# Mutating a nanobody against a DUF4878 protein

The target was a DUF4878 domain-containing protein from a Gammaproteobacteria bacterium.

Target sequence: MKKTITLLMILVVSGLAYASNNPSDIIFNYYDALNIGDYKKAYSYLSQERKSVIKENEYVSFHEKAPYKEVYDQFIKYELIKEAILEDTAILELKTKIPAQSIILPIFYSASYMETDTPAGKEELSKFVKKRLKEIGKDVPILYVYGDIVVNMVKENGEWKLAKNKDPQ

Starting nanobody, numbered sequentially rather than by an antibody scheme: EVQLVESGGGLVQTGDSLRLSCAASGSTFGIMAMAWFRQAPGKQRELVARVTSDGDTDYADFAKVRFTISRDTAKQTVYLQMSSLRPEDTAVYYCAVMTFNDAYWGQGTQVTVSS

Predicted structure:
């Protein structure tokens, strides 16, 4: 994944838009924006139909009210399994992996004294959680929970966007 | 994952009232907003009304006087009270929910207003 991201960034810097315009590139850029708290950028990846449900300022405000979720979500690992493109629509299948809540939530509770209102505070919390997971992992194997997600994408004005989920998903 | 079930559609006469319901179930933690959309034959889907988890509401111009959106947080349900219905309100009405992770849409419920 890291080598793939580096290659994509080289192509983006060179201005080869069609090489950087894959639905999978957009979904990982979306997750990256969420992980650094750039919620305006994350909102920009949503389709117009999704944007019609919530305004940008509301989307940003609700995300900012959940700083523990922001840090927690950094521990989700995503793996692209399938990418099926048909004209201006796409379906992505991703696998997720995260430490079990029975392990990771007590770590967050033990860190309730930490300031999380600033980027520096969130980074410190992230480092604390990583350190505690490493310490626990020395004694016992870390239990992980695995999931599968489906992301629907739509192309709007030449750009791939996160579309609505279809019912039933 | 969130499942949405709309109900309350049907055939009514001009001037009638109708209440649509949309029940959300599943992983409903983190709902930011719930909304109603409609799509008439041959037209694009359009917002009717929306309500945030903080209780703020927003309405399309055509809905401001005649329609009321409300939410029952205990039931995880959003309602659309429609009054003084007109034939141009004939459409499939869709419920939508925005969570932190995703947006979900119902299958729709048909509302038909006869003259």
């Amino acid at each position: 994944m890291k080598k793939t991201i580096t290659l994509l960034m080289i192509l983006v810097v060179s201005g080869l838009a069609y090489a950087s315009n894959n639905p999978s590139d957009i979904i990982f850029n979306y997750y990256d924006a969420l992980n650094i708290g750039d919620y305006k950028k994350a909102y920009s990846y949503l389709s117009q139909e999704r944007k019609s449900v919530i305004k940008e300022n509301e989307y940003v405000s609700f995300h900012e009210k959940a700083p523990y979720k922001e840090v927690y979500d950094q521990f989700i690992k995503y793996e692209l399994i399938k990418e099926a493109i048909l004209e201006d629509t796409a379906i992505l299948e991703l696998k997720t992996k995260i430490p079990a809540q029975s392990i990771i939530l007590p770590i967050f509770y033990s860190a309730s004294y930490m300031e999380t209102d600033t980027p520096a505070g969130k980074e410190e919390l992230s480092k604390f959680v990583k350190k505690r997971l490493k310490e626990i992992g020395k004694d016992v194997p870390i239990l992980y929970v695995y999931g599968d997600i489906v992301v629907n994408m739509v192309k709007e004005n030449g750009e791939w966007k996160l579309a609505k989920n279809k019912d039933p998903q | 994952e969130v499942q949405l079930v709309e109900s309350g559609g049907g055939l009514v006469q001009t001037g009638d009232s109708l209440r649509l319901s949309c029940a959300a179930s599943g992983s409903t933690f983190g709902i930011m907003a719930m909304a109603w959309f409609r799509q008439a034959p041959g037209k694009q889907r359009e917002l009717v009304a929306r309500v945030t988890s903080d209780g703020d509401t927003d309405y399309a111009d055509f809905a401001k006087v005649r329609f009321t959106i409300s939410r029952d947080t205990a039931k995880q349900t959003v309602y659309l009270q429609m009054s003084s219905l007109r034939p141009e309100d004939t459409a499939v009405y869709y419920c939508a929910v925005m969570t932190f992770n995703d947006a979900y849409w119902g299958q729709g419920t048909q509302v038909t207003v006869s003259s």

All structures and binding effects described here were computed, not measured.

## Design 1: T52R + Y104W

The takeaway for T52R + Y104W was that predicted binding deteriorated. In the starting nanobody, T52 in CDR2 rested against target E58, and Y104 in CDR3 against target N165. Arginine might have paired with the glutamate, but the mutant could not be placed reliably on the target. Either larger side chain may have crowded its site.

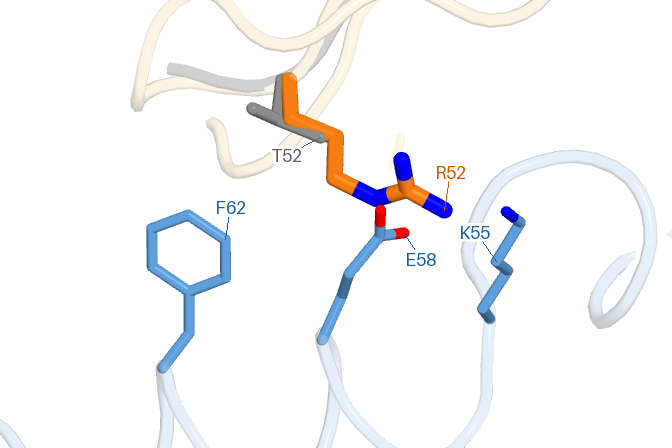
T52R overlaid on the parent's pose, with the old side chain gray, the new one orange, and target K55, E58 and F62 blue. Each close-up shows one of several predicted models, with close polar atoms joined by dashes; the text counts only contacts that most of the models share.

## Design 2: M32L + A96P

Put simply, M32L + A96P was predicted to make the nanobody stick less tightly. M32 in CDR1 had nestled among target I54, Y59, F62 and H63, while A96 in CDR3 grazed target V53. No dependable pose emerged. Branched leucine may have fitted the largely aromatic patch less well than flexible methionine, or proline may have strained the backbone.

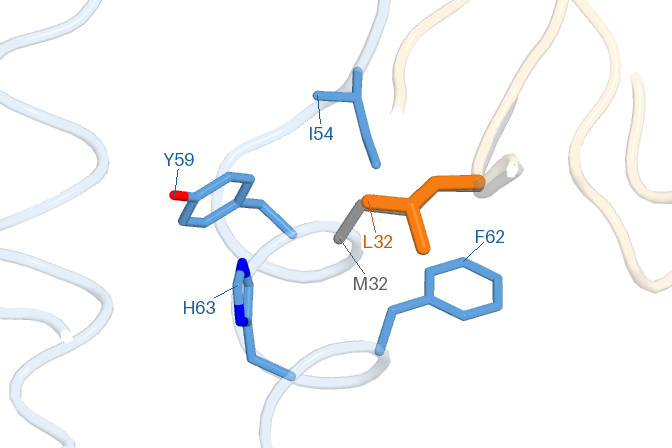
M32L overlaid on the parent's pose, beside target I54, Y59, F62 and H63.

## Design 3: R50H

According to the prediction, R50H made the nanobody worse at holding the target. Binder R50 in CDR2 had formed a salt bridge with target E58 while lying against the similarly charged target K55. The mutant's placement was uncertain, but a shorter, mostly neutral histidine probably gave up more in reach and attraction than it saved in repulsion.

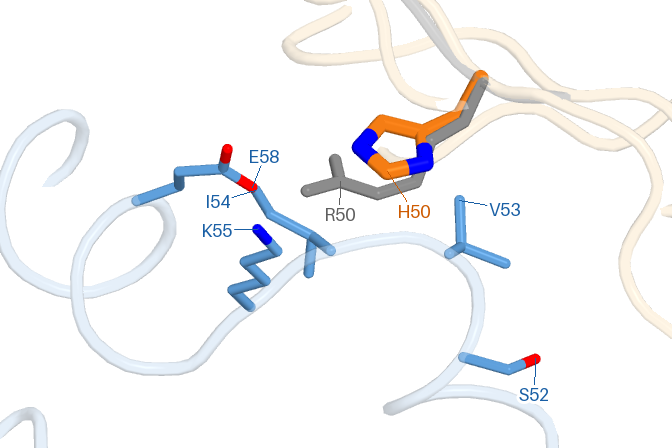
R50H overlaid on the parent's pose, near target V53, K55 and E58.

## Design 4: M98A + F100I

Relative to the parent, M98A + F100I gave a better predicted binder, which became the new parent. In CDR3, A98 kept methionine's contacts with target V53 and I54 but lost Y59. I100 kept phenylalanine's contacts with target F62, H63 and K69 but lost A66.

Elsewhere, binder A96 settled against target V53, and binder D102 gained a hydrogen bond to the backbone of target N165. Binder R45 no longer sat near the like charge of target K164, although M32 lost target H63 and binder R50 lost its bridge to target E58. Smaller side chains may have let CDR3 seat more closely, but neither mutation could be credited alone.

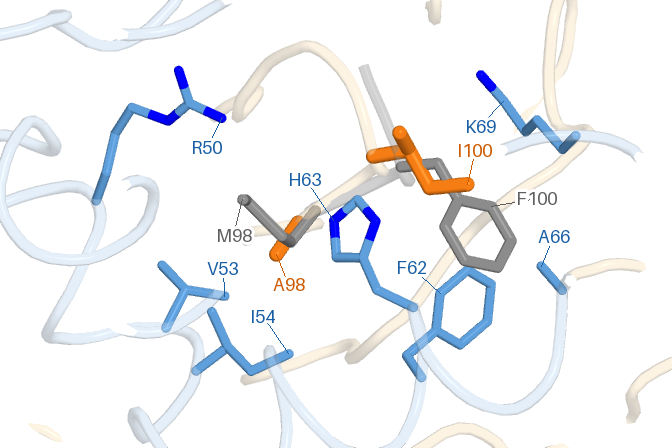
M98A + F100I with target V53, I54, F62, H63, A66 and K69.

## Design 5: G30R + T99E

The modelled affinity with G30R + T99E trailed the parent's. In CDR1, R30 leaned on target F62, which glycine had only brushed. In CDR3, T99 had lightly touched target R50, yet E99 found no stable partner despite its complementary charge. Binder A96 also lost its packing against target V53, suggesting a less snugly seated loop.

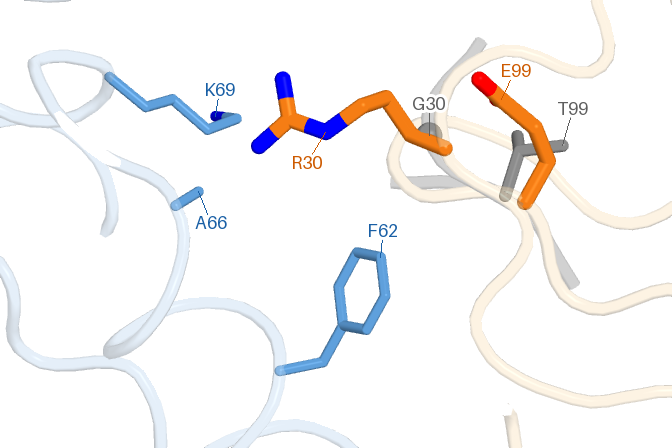
G30R + T99E with target F62, A66 and K69.

## Design 6: S53V

For S53V, the upshot was that computed binding deteriorated sharply. S53 in CDR2 had sat against the ring of target F62, and valine left no convincing pose. A hydrophobic residue can suit an aromatic neighbor, but this position apparently needed serine's small size or its hydroxyl.

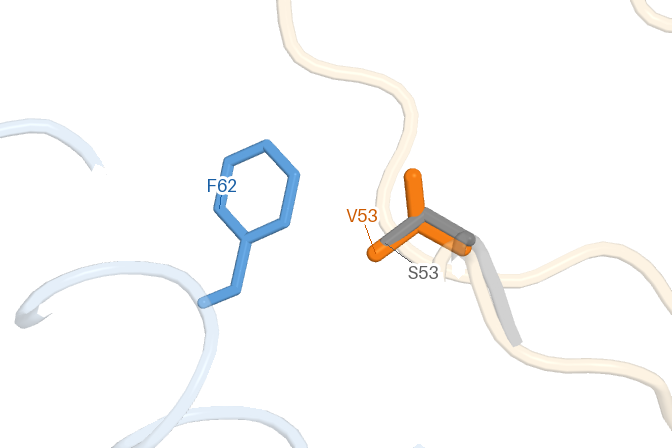
S53V overlaid on the parent's pose, next to target F62.

## Design 7: D54A + A98L

In plain terms, D54A + A98L was predicted to make the nanobody stick far less tightly. D54 in CDR2 had formed a salt bridge with target K65, and A98 had fitted against target V53 and I54. The mutant had no reliable placement. Alanine could not keep the bridge, and branched leucine may have fitted poorly where both alanine and flexible methionine had been accommodated.

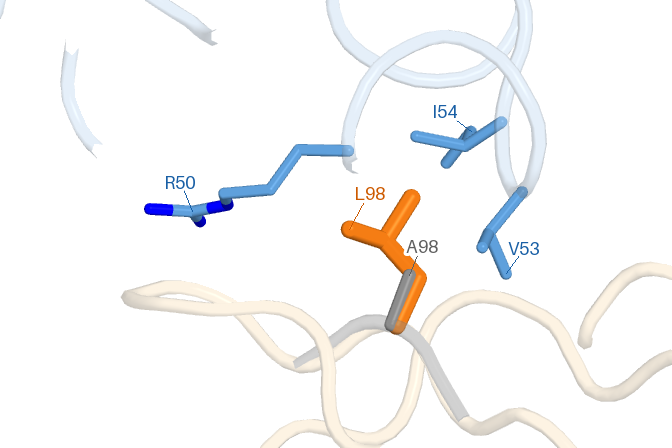
A98L overlaid on the parent's pose, near target R50, V53 and I54.

## Design 8: G30R + V97I

By the prediction, G30R + V97I left the nanobody much worse at holding the target. G30 and the CDR3 residue V97 had only skimmed target F62 and V53, respectively, and no trustworthy pose resulted. Such faint contacts did not explain so large a loss. G30R had now appeared in two setbacks, though never alone.

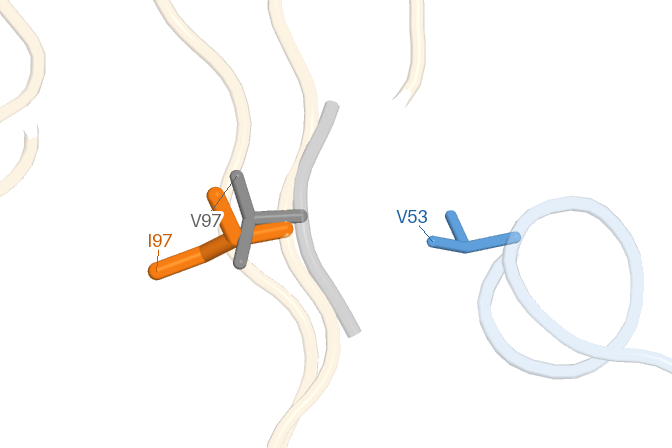
V97I beside target V53.

## Design 9: S53W + Y104Q

Compared with the parent, S53W + Y104Q produced a far poorer predicted binder. S53 had contacted target F62, and Y104 had lain against target N165; the replacements could not be positioned with confidence. Bulky tryptophan plausibly repeated valine's problem at position 53, although losing the tyrosine ring may also have mattered.

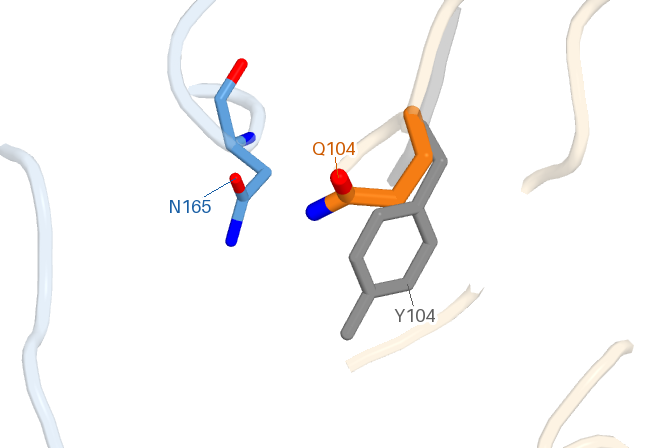
Y104Q overlaid on the parent's pose, beside target N165.

## Design 10: I100T

The predicted affinity conferred by I100T exceeded the parent's, and the mutation was carried forward. T100 still lay against target F62 and H63 but no longer reached K69. This single change suggested that the site did not need a large hydrophobic group, and that a compact, partly polar one better suited the surface around target H63.

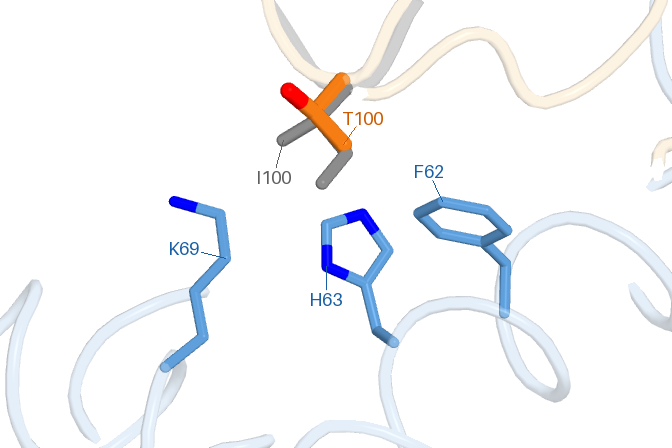
I100T with target F62, H63 and K69.

## Design 11: D58Y + D102Q

The verdict on D58Y + D102Q was a steep fall in predicted binding. D58 in CDR2 had formed a salt bridge with target K55, while D102 in CDR3 had packed against target N165 and hydrogen-bonded to its side chain and backbone. No credible pose remained. Removing two negative charges probably suited this lysine-rich surface badly, though their separate costs were unknown.

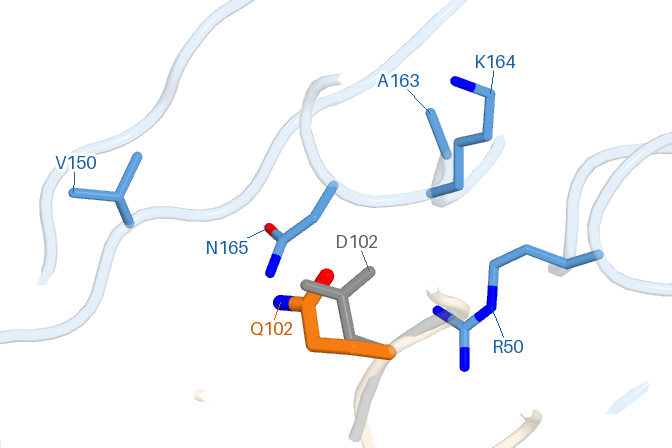
D102Q with target R50, K164 and N165.

## Design 12: A103L

Simply put, A103L was predicted to leave the nanobody sticking about as tightly as before, and the parent was retained. A103 in CDR3 had touched target R50 and shared a backbone-to-backbone hydrogen bond with target N165. The mutant adopted a different pose, with L103 against target Y59, F62 and H63. It apparently traded one arrangement for a comparable one.

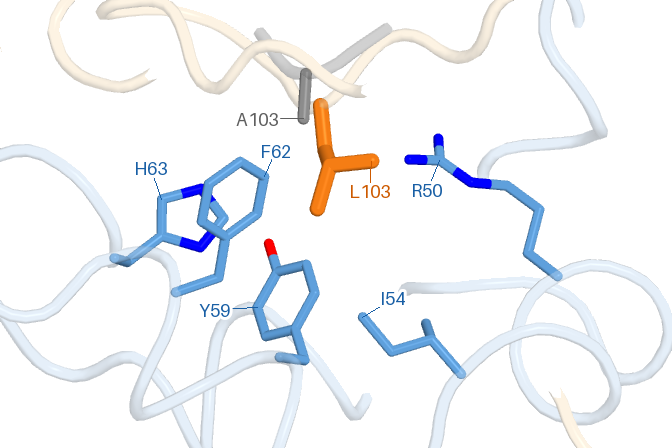
A103L with the parent overlaid on the new pose, near target R50, Y59, F62 and H63.

## Design 13: A35Q + A96G

According to the calculation, A35Q + A96G made the nanobody far worse at gripping the target. Both alanines had met target V53, A35 in CDR1 lightly and A96 more fully. The mutant's pose was unresolved. Glutamine may have forced a long polar group against the valine, while glycine removed a packing methyl group and may have loosened CDR3.

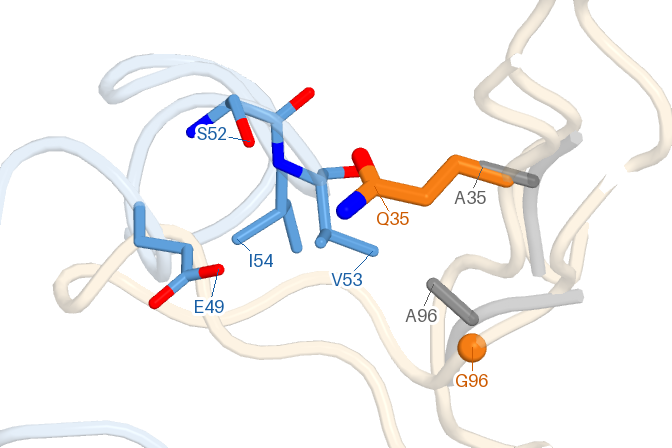
A35Q + A96G overlaid on the parent's pose, near target S52, V53 and I54.

## Design 14: F29S + A103L

Against the parent, F29S + A103L yielded a better predicted binder, and both mutations were kept. F29 in CDR1 had made no lasting target contact, whereas S29 just reached target F62. This time L103 lay against target E49, R50 and V53, where leucine could cover the valine and the carbon stems of the charged residues.

Framework W105 gained a hydrogen bond to target E49 as binder R45 lost its salt bridge there. Also lost were the contacts of binder positions 103 and 104 with target N165, and a hydrogen bond from binder R50 to the backbone of target S52. Because A103L alone had been neutral, the gain appeared to need F29S, either by itself or together with the leucine.

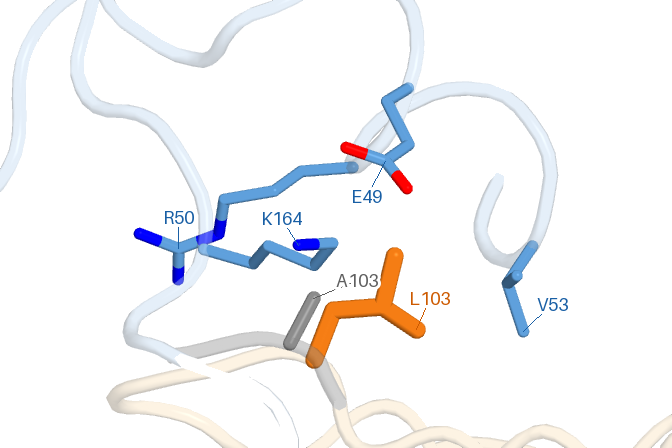
A103L with target E49, R50, V53 and K164.

## Design 15: A33K

The affinity computed for A33K fell far below the parent's, and the mutation was dropped. A33 in CDR1 had made glancing contact with target V53 and I54, and lysine gave no well-defined pose. A long, positive side chain probably fitted badly beside these hydrophobic residues and the neighboring target K55.

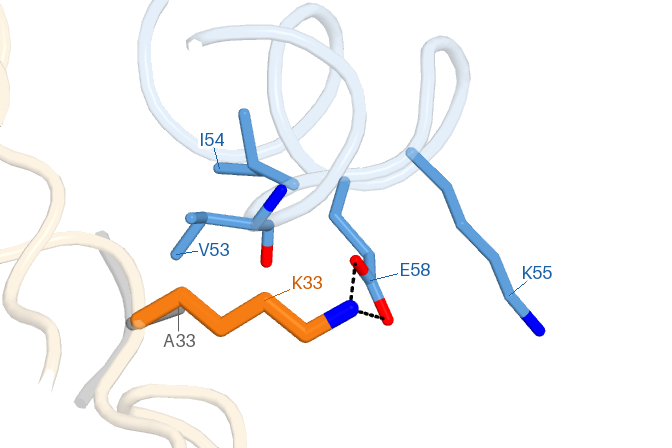
A33K with target V53, I54, K55 and E58.

## What the predictions favored

Design 14 was the best overall. It carried F29S + M98A + F100T + A103L and was predicted to bind far better than the starting nanobody, with a confidently modelled interface.

Final sequence: EVQLVESGGGLVQTGDSLRLSCAASGSTSGIMAMAWFRQAPGKQRELVARVTSDGDTDYADFAKVRFTISRDTAKQTVYLQMSSLRPEDTAVYYCAVATTNDLYWGQGTQVTVSS

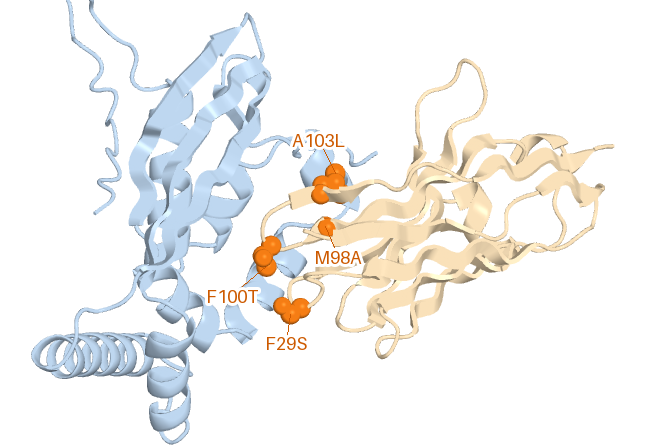
The final complex, with the target pale blue, the nanobody pale orange and the mutated side chains as orange spheres.

The predictions favored compact side chains against the target's hydrophobic center: A98 on target V53 and I54, T100 on target F62 and H63, and S53 on target F62. Larger nonpolar residues surrounded them, with M32 on target I54, Y59 and F62, framework F37 on target S52 and V53, and L103 and W105 around target E49.

Charged residues completed the interface. Binder R50, D54 and D58 paired with target E58, K65 and K55, respectively, while binder D102 hydrogen-bonded to target N165.

Single mutations argued against lysine at binder position 33, histidine at 50 and valine at 53. Paired mutations suggested, less certainly, keeping the three aspartates, G30, M32 and the alanines at 35, 96 and 98. Overall, the predictions favored a close fit and matched charges over added bulk in the middle of the interface.